# Editing a minibinder against a Pseudomonadota cation transporter

Target, a cation transporter from Pseudomonadota (possibly a single domain): MIAGIDTTRFRVEGMDCASCATKVDTAVRRIEGVEEVSVSVVSGTMTVMHATGTDLGAVAGKVSKLGY

Starting binder: SLSADEREALNRVFRYFKRRIKRMSREEKRRWLEHPKELDRAFDRKIDELVEEFLARKGKDSPERVRRVKRRFKRIMRREMREAREVFREELSN

Structure prediction before any mutation:
Amino acid sequence: MIAGIDTTRFRVEGMDCASCATKVDTAVRRIEGVEEVSVSVVSGTMTVMHATGTDLGAVAGKVSKLGY
Amino acid sequence: SLSADEREALNRVFRYFKRRIKRMSREEKRRWLEHPKELDRAFDRKIDELVEEFLARKGKDSPERVRRVKRRFKRIMRREMREAREVFREELSN
Repeated sequence: MIAGIDTTRFRVEGMDCASCATKVDTAVRRIEGVEEVSVSVVSGTMTVMHATGTDLGAVAGKVSKLGY
Repeated sequence: SLSADEREALNRVFRYFKRRIKRMSREEKRRWLEHPKELDRAFDRKIDELVEEFLARKGKDSPERVRRVKRRFKRIMRREMREAREVFREELSN
């Protein structure tokens, strides 16, 4: 566990294609505090490496606004 | 970059494996985590089948293009399977 950086996994429903995954990846990378994003179509997950204190509600909200 | 036909083939591969992984029992997941090579080889064979089925049905693809697409899809799916195993590792730890 590294001070100041956390990893959080999100379930992403309805993401079933490569372009869907790219939209989510691109949108989430722009959020303050997000260092890295990894999106898996097969697992339906998004793993976010982020600064401790990053607004995870904002992350979830962005994904929801894309329709996921 | 992928052509339209290749993108459609990849999406079919994604959908197949999404369903396949969703159906795995706890015991299957545990076996996959402990001995990944056997199941991963079966997954590679299935990828080859799906690519052949979709691209060969079009009747116009060179063997070299088909081989390149198979290699690319297996590389993509190897990343997907690593993530699926991580998800299952966490799931089974609880």

All structures and effects here come from computational prediction rather than measurement.

## Round 1: K18->E

Binder K18, in helix 1, hydrogen-bonds to the backbone of target M15 and V41 and rests against V42. Is K18->E positive, negative or null for affinity?

Prediction: Strongly negative, with no reliable binding pose. Glutamate probably cannot replace lysine as a donor to backbone carbonyls. The starting design remains the template, the best so far.

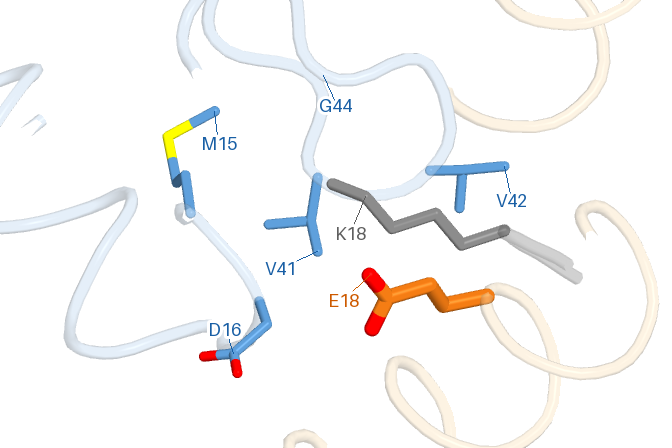
K18->E near target M15, V41 and V42, with the old side chain gray, the new one orange and target residues blue. In every panel, a dashed line is a polar contact in that particular model; the text goes by what most predictions agree on, which may be fewer bonds.

## Round 2: F14->V/M77->L/A84->T

Binder F14 lies against target A18 and V41, while helix 4's M77 and A84 graze target V42 and S43, respectively. Will this variant bind worse?

Prediction: Yes, worse. T84 settles against S43, but V14 loses A18, and binder V87 loses target R9. Valine may be too short, though no edit is isolated.

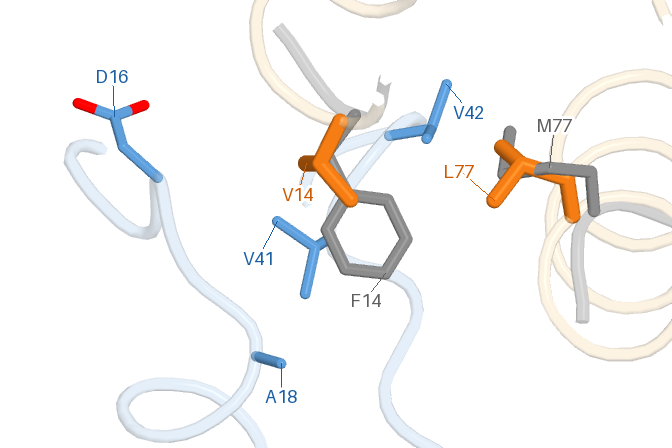
F14->V/M77->L with target A18, V41 and V42.

## Round 3: E80->L

Binder E80, in helix 4, hydrogen-bonds to target S40 and the backbone of V41 and V42. Where does E80->L stand against the template?

Prediction: Far behind, without a dependable pose. The carboxylate likely anchors this target loop through bonds leucine cannot make.

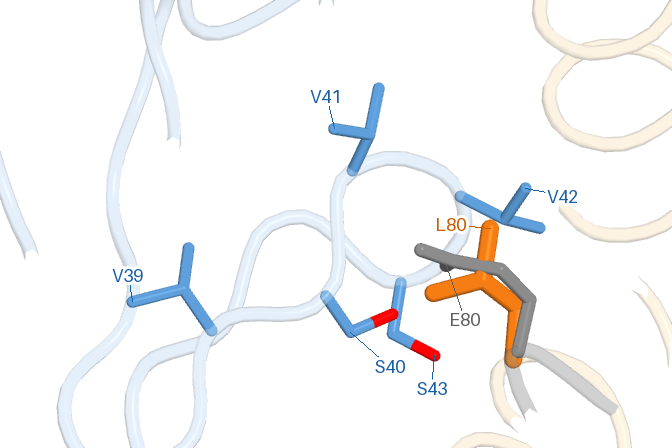
E80->L, overlaid on the template's pose, with target S40, V41 and V42.

## Round 4: E80->I/E90->D

Binder E80 holds that same loop, and E90 forms a salt bridge with target R9. How does this pair rate for affinity?

Prediction: Strongly negative; no convincing complex emerges. Losing E80's hydrogen bonds could suffice, so the effect of D90 is unclear.

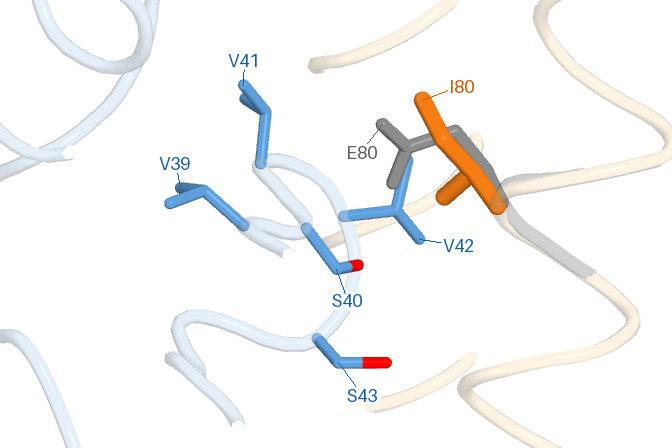
E80->I, overlaid on the template's pose, with target S40, V41 and V42.

## Round 5: M77->A/V87->A

Binder M77 brushes target V42, and V87 leans on target R9. Do two alanines weaken binding?

Prediction: Yes, greatly, leaving the pose uncertain. Trimming both may remove support for helix 4, though such modest contacts hardly explain the size of the drop.

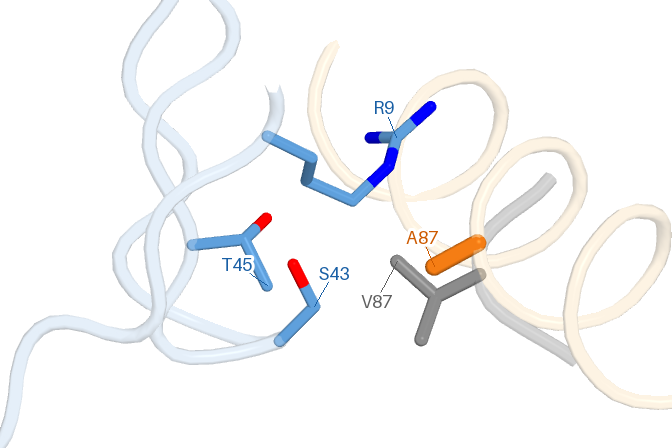
V87->A with target R9, S43 and T45.

## Round 6: E83->M

Binder E83 forms a salt bridge with target R9, hydrogen-bonds to T47 and contacts S40. Where does E83->M place?

Prediction: Ahead, becoming the template. M83 lies along target S38, V39 and S40, and binder R79 gains a hydrogen bond to V39's backbone. A flexible, nonpolar chain apparently suits this exposed strand better than a charge.

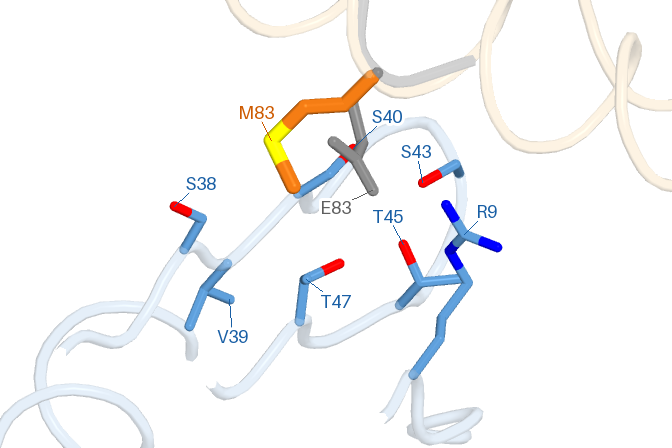
E83->M with target R9, S38, V39, S40 and T47.

## Round 7: A84->V

Binder A84 only skims target S43. Is A84->V positive, negative or null for affinity?

Prediction: Null, most likely, so the template stays. V84 meets target V42 and S43, and binder K18 adds contact with V41. There seems to be room here, but little reward for filling it.

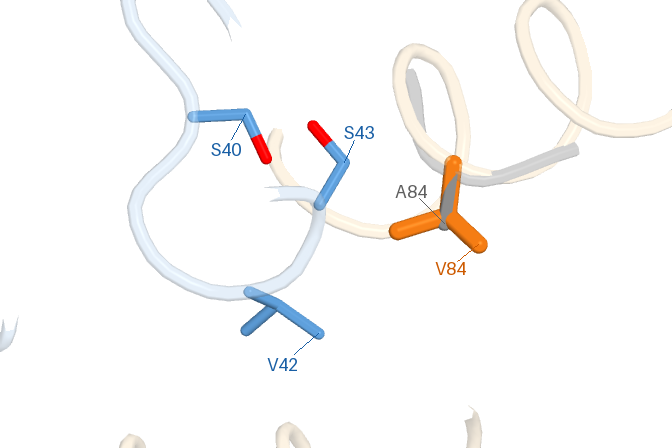
A84->V with target V42 and S43.

## Round 8: R15->N/M83->Y/V87->Y

Binder R15 grazes target D16, M83 covers S38 through S40, and V87 contacts R9. Will this variant bind worse?

Prediction: Yes, much worse, with no trustworthy pose. Two tyrosines may crowd the target's strands, although R15->N could also contribute.

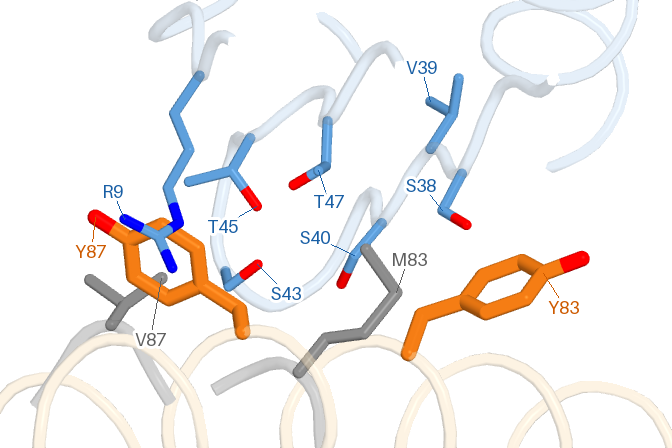
M83->Y/V87->Y with target R9, S38, V39 and S40.

## Round 9: F17->L

Binder F17, in helix 1, presses against target V42. Where does F17->L stand?

Prediction: Behind the template. L17 still reaches V42 and binder F14 joins it, but M83 loses target V39. The smaller side chain may let the interface shift.

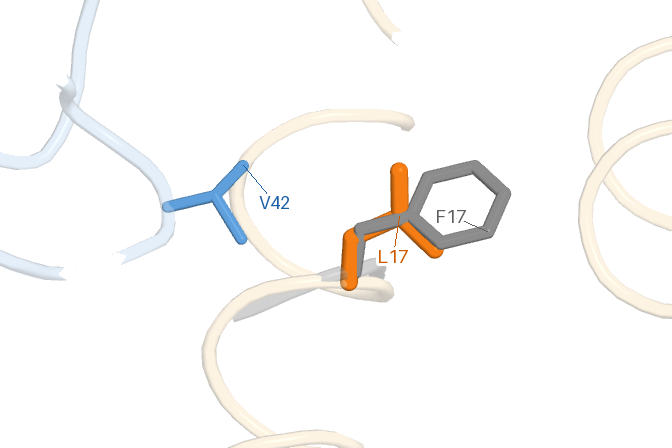
F17->L with target V42.

## Round 10: R7->E/K37->E/E86->A

Binder R7 (helix 1) and K37 (helix 3) have no lasting target contact, and E86 brushes target R9. How does this trio rate for affinity?

Prediction: Positive, and all three carry forward. E7 lightly touches target A18 and S19, E37 stays clear, and A86 still brushes R9. These contacts do not explain the gain.

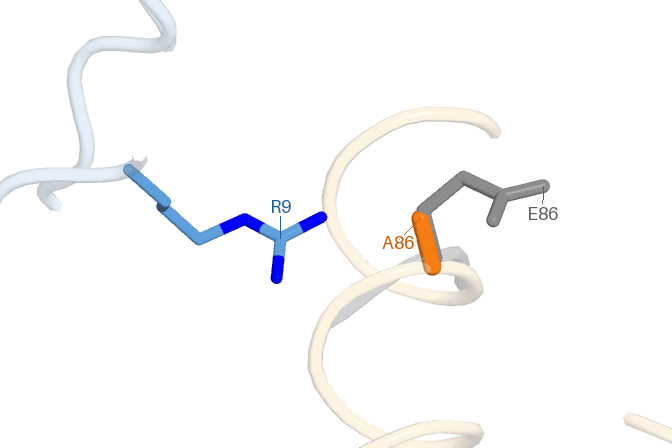
E86->A with target R9.

## Round 11: R15->H/K18->F/E80->A

Binder R15 grazes target D16, and K18 now forms a salt bridge with it. K18 and E80 both hydrogen-bond to the target's backbone. Does binding suffer?

Prediction: Yes, severely, and no credible pose remains. Losing both apparent anchors is the likely cause, consistent with rounds 1 and 3.

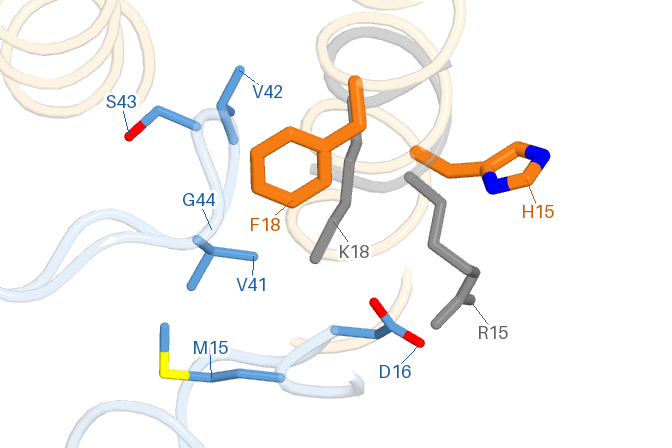
K18->F/R15->H, overlaid on the template's pose, with target M15, D16, V41 and V42.

## Round 12: E7->V/M83->E

Binder E7 skims target A18 and S19, while M83 spans S38 through S40. Where does this pair place?

Prediction: Behind the template. V7 has no stable contact, and E83 keeps only S40. Binder K18 loses its bridge to target D16, and R79 its bond to V39. This fits a preference for methionine, though V7 may share responsibility.

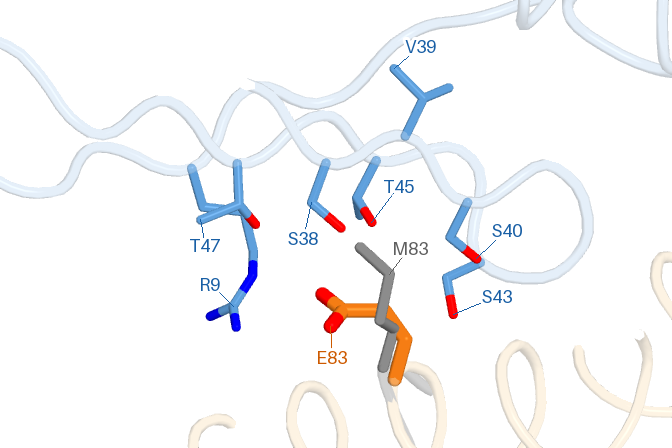
M83->E with target R9, S38, V39 and S40.

## Round 13: M83->R

Binder M83 lines the target's S38 to S40 strand. Is M83->R positive, negative or null for affinity?

Prediction: Strongly negative. R83 hydrogen-bonds to target V39's backbone but gives up methionine's packing. Despite new contacts from binder E80 and V87, helix 1 loses hydrogen bonds to target A18 and V41, and F17 leaves V42. A positive charge near target R9 may displace the binder.

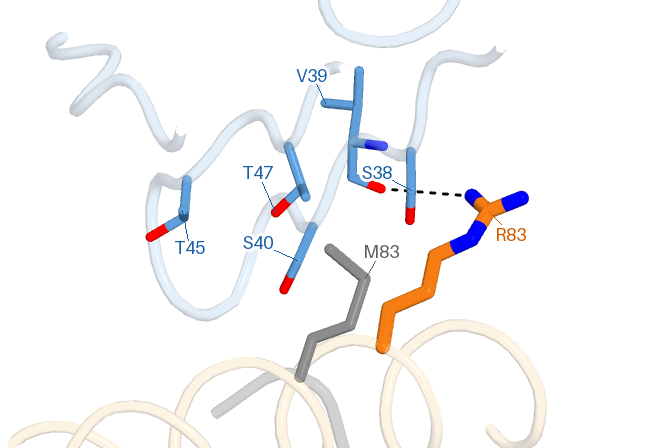
M83->R with target S38, V39 and S40.

## Round 14: F14->H/F17->L/E90->M

Binder F14 now contacts target C17, A18 and V41, F17 meets V42, and E90 pairs with R9. Will this variant bind worse?

Prediction: Yes, far worse. H14 loses C17, L17 keeps V42, and M90 touches R9 without a salt bridge. Binder K18, R79 and V87 also lose contacts. F17->L was already unfavorable alone; a more polar residue 14 and the lost charge pair may compound it.

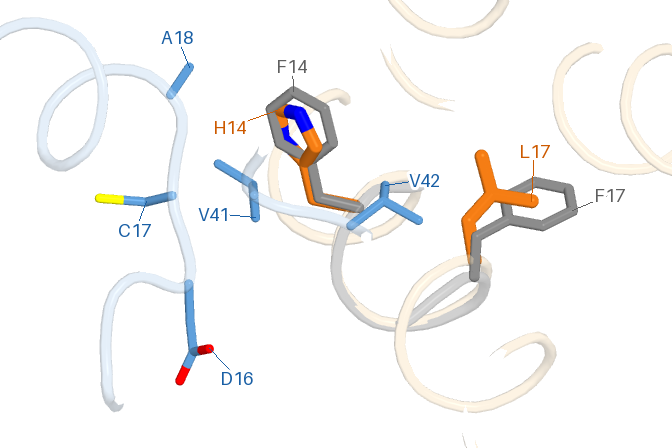
F14->H/F17->L with target C17, A18, V41 and V42.

## Round 15: A86->Q/V87->E/E90->D

Around target R9, binder A86 makes a glancing contact, V87 nestles close and E90 supplies a salt bridge. Where does this variant stand?

Prediction: Behind the template. Q86 drifts clear, E87 forms a salt bridge with target R11, and D90 keeps the one with R9. The extra charge pair may not repay the loss of valine's packing.

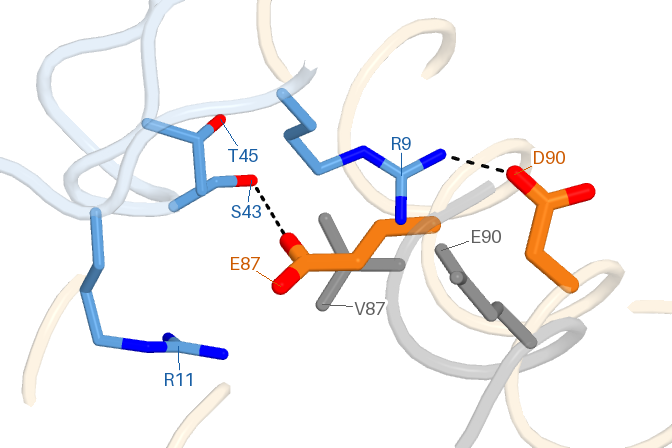
V87->E/E90->D with target R9 and R11.

## Round 16: F14->L/D44->N

Binder F14 sits against target C17, A18 and V41, while D44, in helix 3, makes no sustained contact. How does this pair rate for affinity?

Prediction: Positive, and both are kept. L14 retains A18 and V41, and N44 stays off the target. Leucine may offer reach that valine lacks without histidine's polarity, but neither edit is isolated.

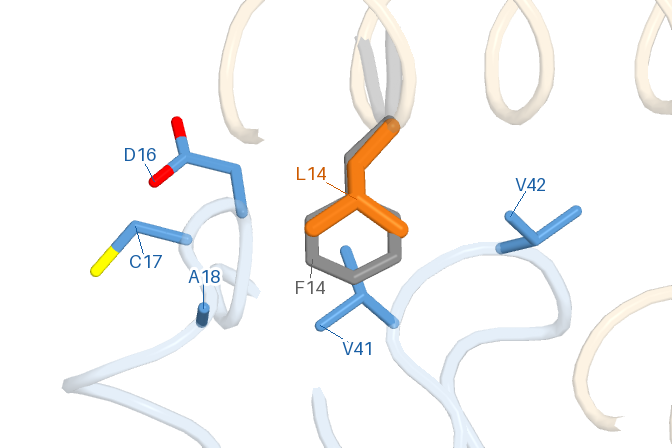
F14->L with target C17, A18 and V41.

## The resulting design

The best design combines R7->E/F14->L/K37->E/D44->N/E83->M/E86->A. It has a confidently modelled interface and is predicted to bind far better than the start.

Final binder: SLSADEEEALNRVLRYFKRRIKRMSREEKRRWLEHPEELDRAFNRKIDELVEEFLARKGKDSPERVRRVKRRFKRIMRREMRMARAVFREELSN

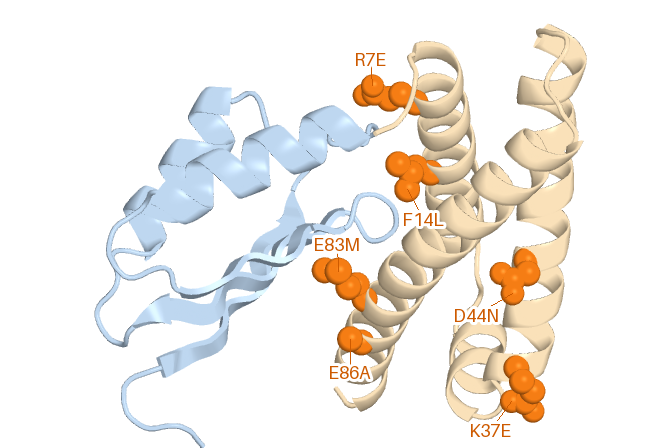
The final complex, with the target pale blue, the binder pale orange and changed side chains as orange spheres.

## What does this target want from a binder?

The predictions favor helices 1 and 4 gripping the target's V41 and V42 loop, with binder K18 as a hydrogen-bond donor and E80 as an acceptor. Every variant replacing either loses a reliable pose.

Around these anchors, they favor nonpolar binder residues: L14 on target A18 and V41, F17 and I21 on V42, M83 along S38 through S40, and V87 on R9 and T45. Polar contacts complete the modelled interface, joining binder N11, R15, R79 and E90 to target A18, D16, V39 and R9, respectively.

They argue against a charge at binder position 83 and against shrinking F17 to leucine. Less certainly, since the edits came in groups, they disfavor valine or histidine at 14, tyrosines at 83 and 87, and alanine or glutamate at 87.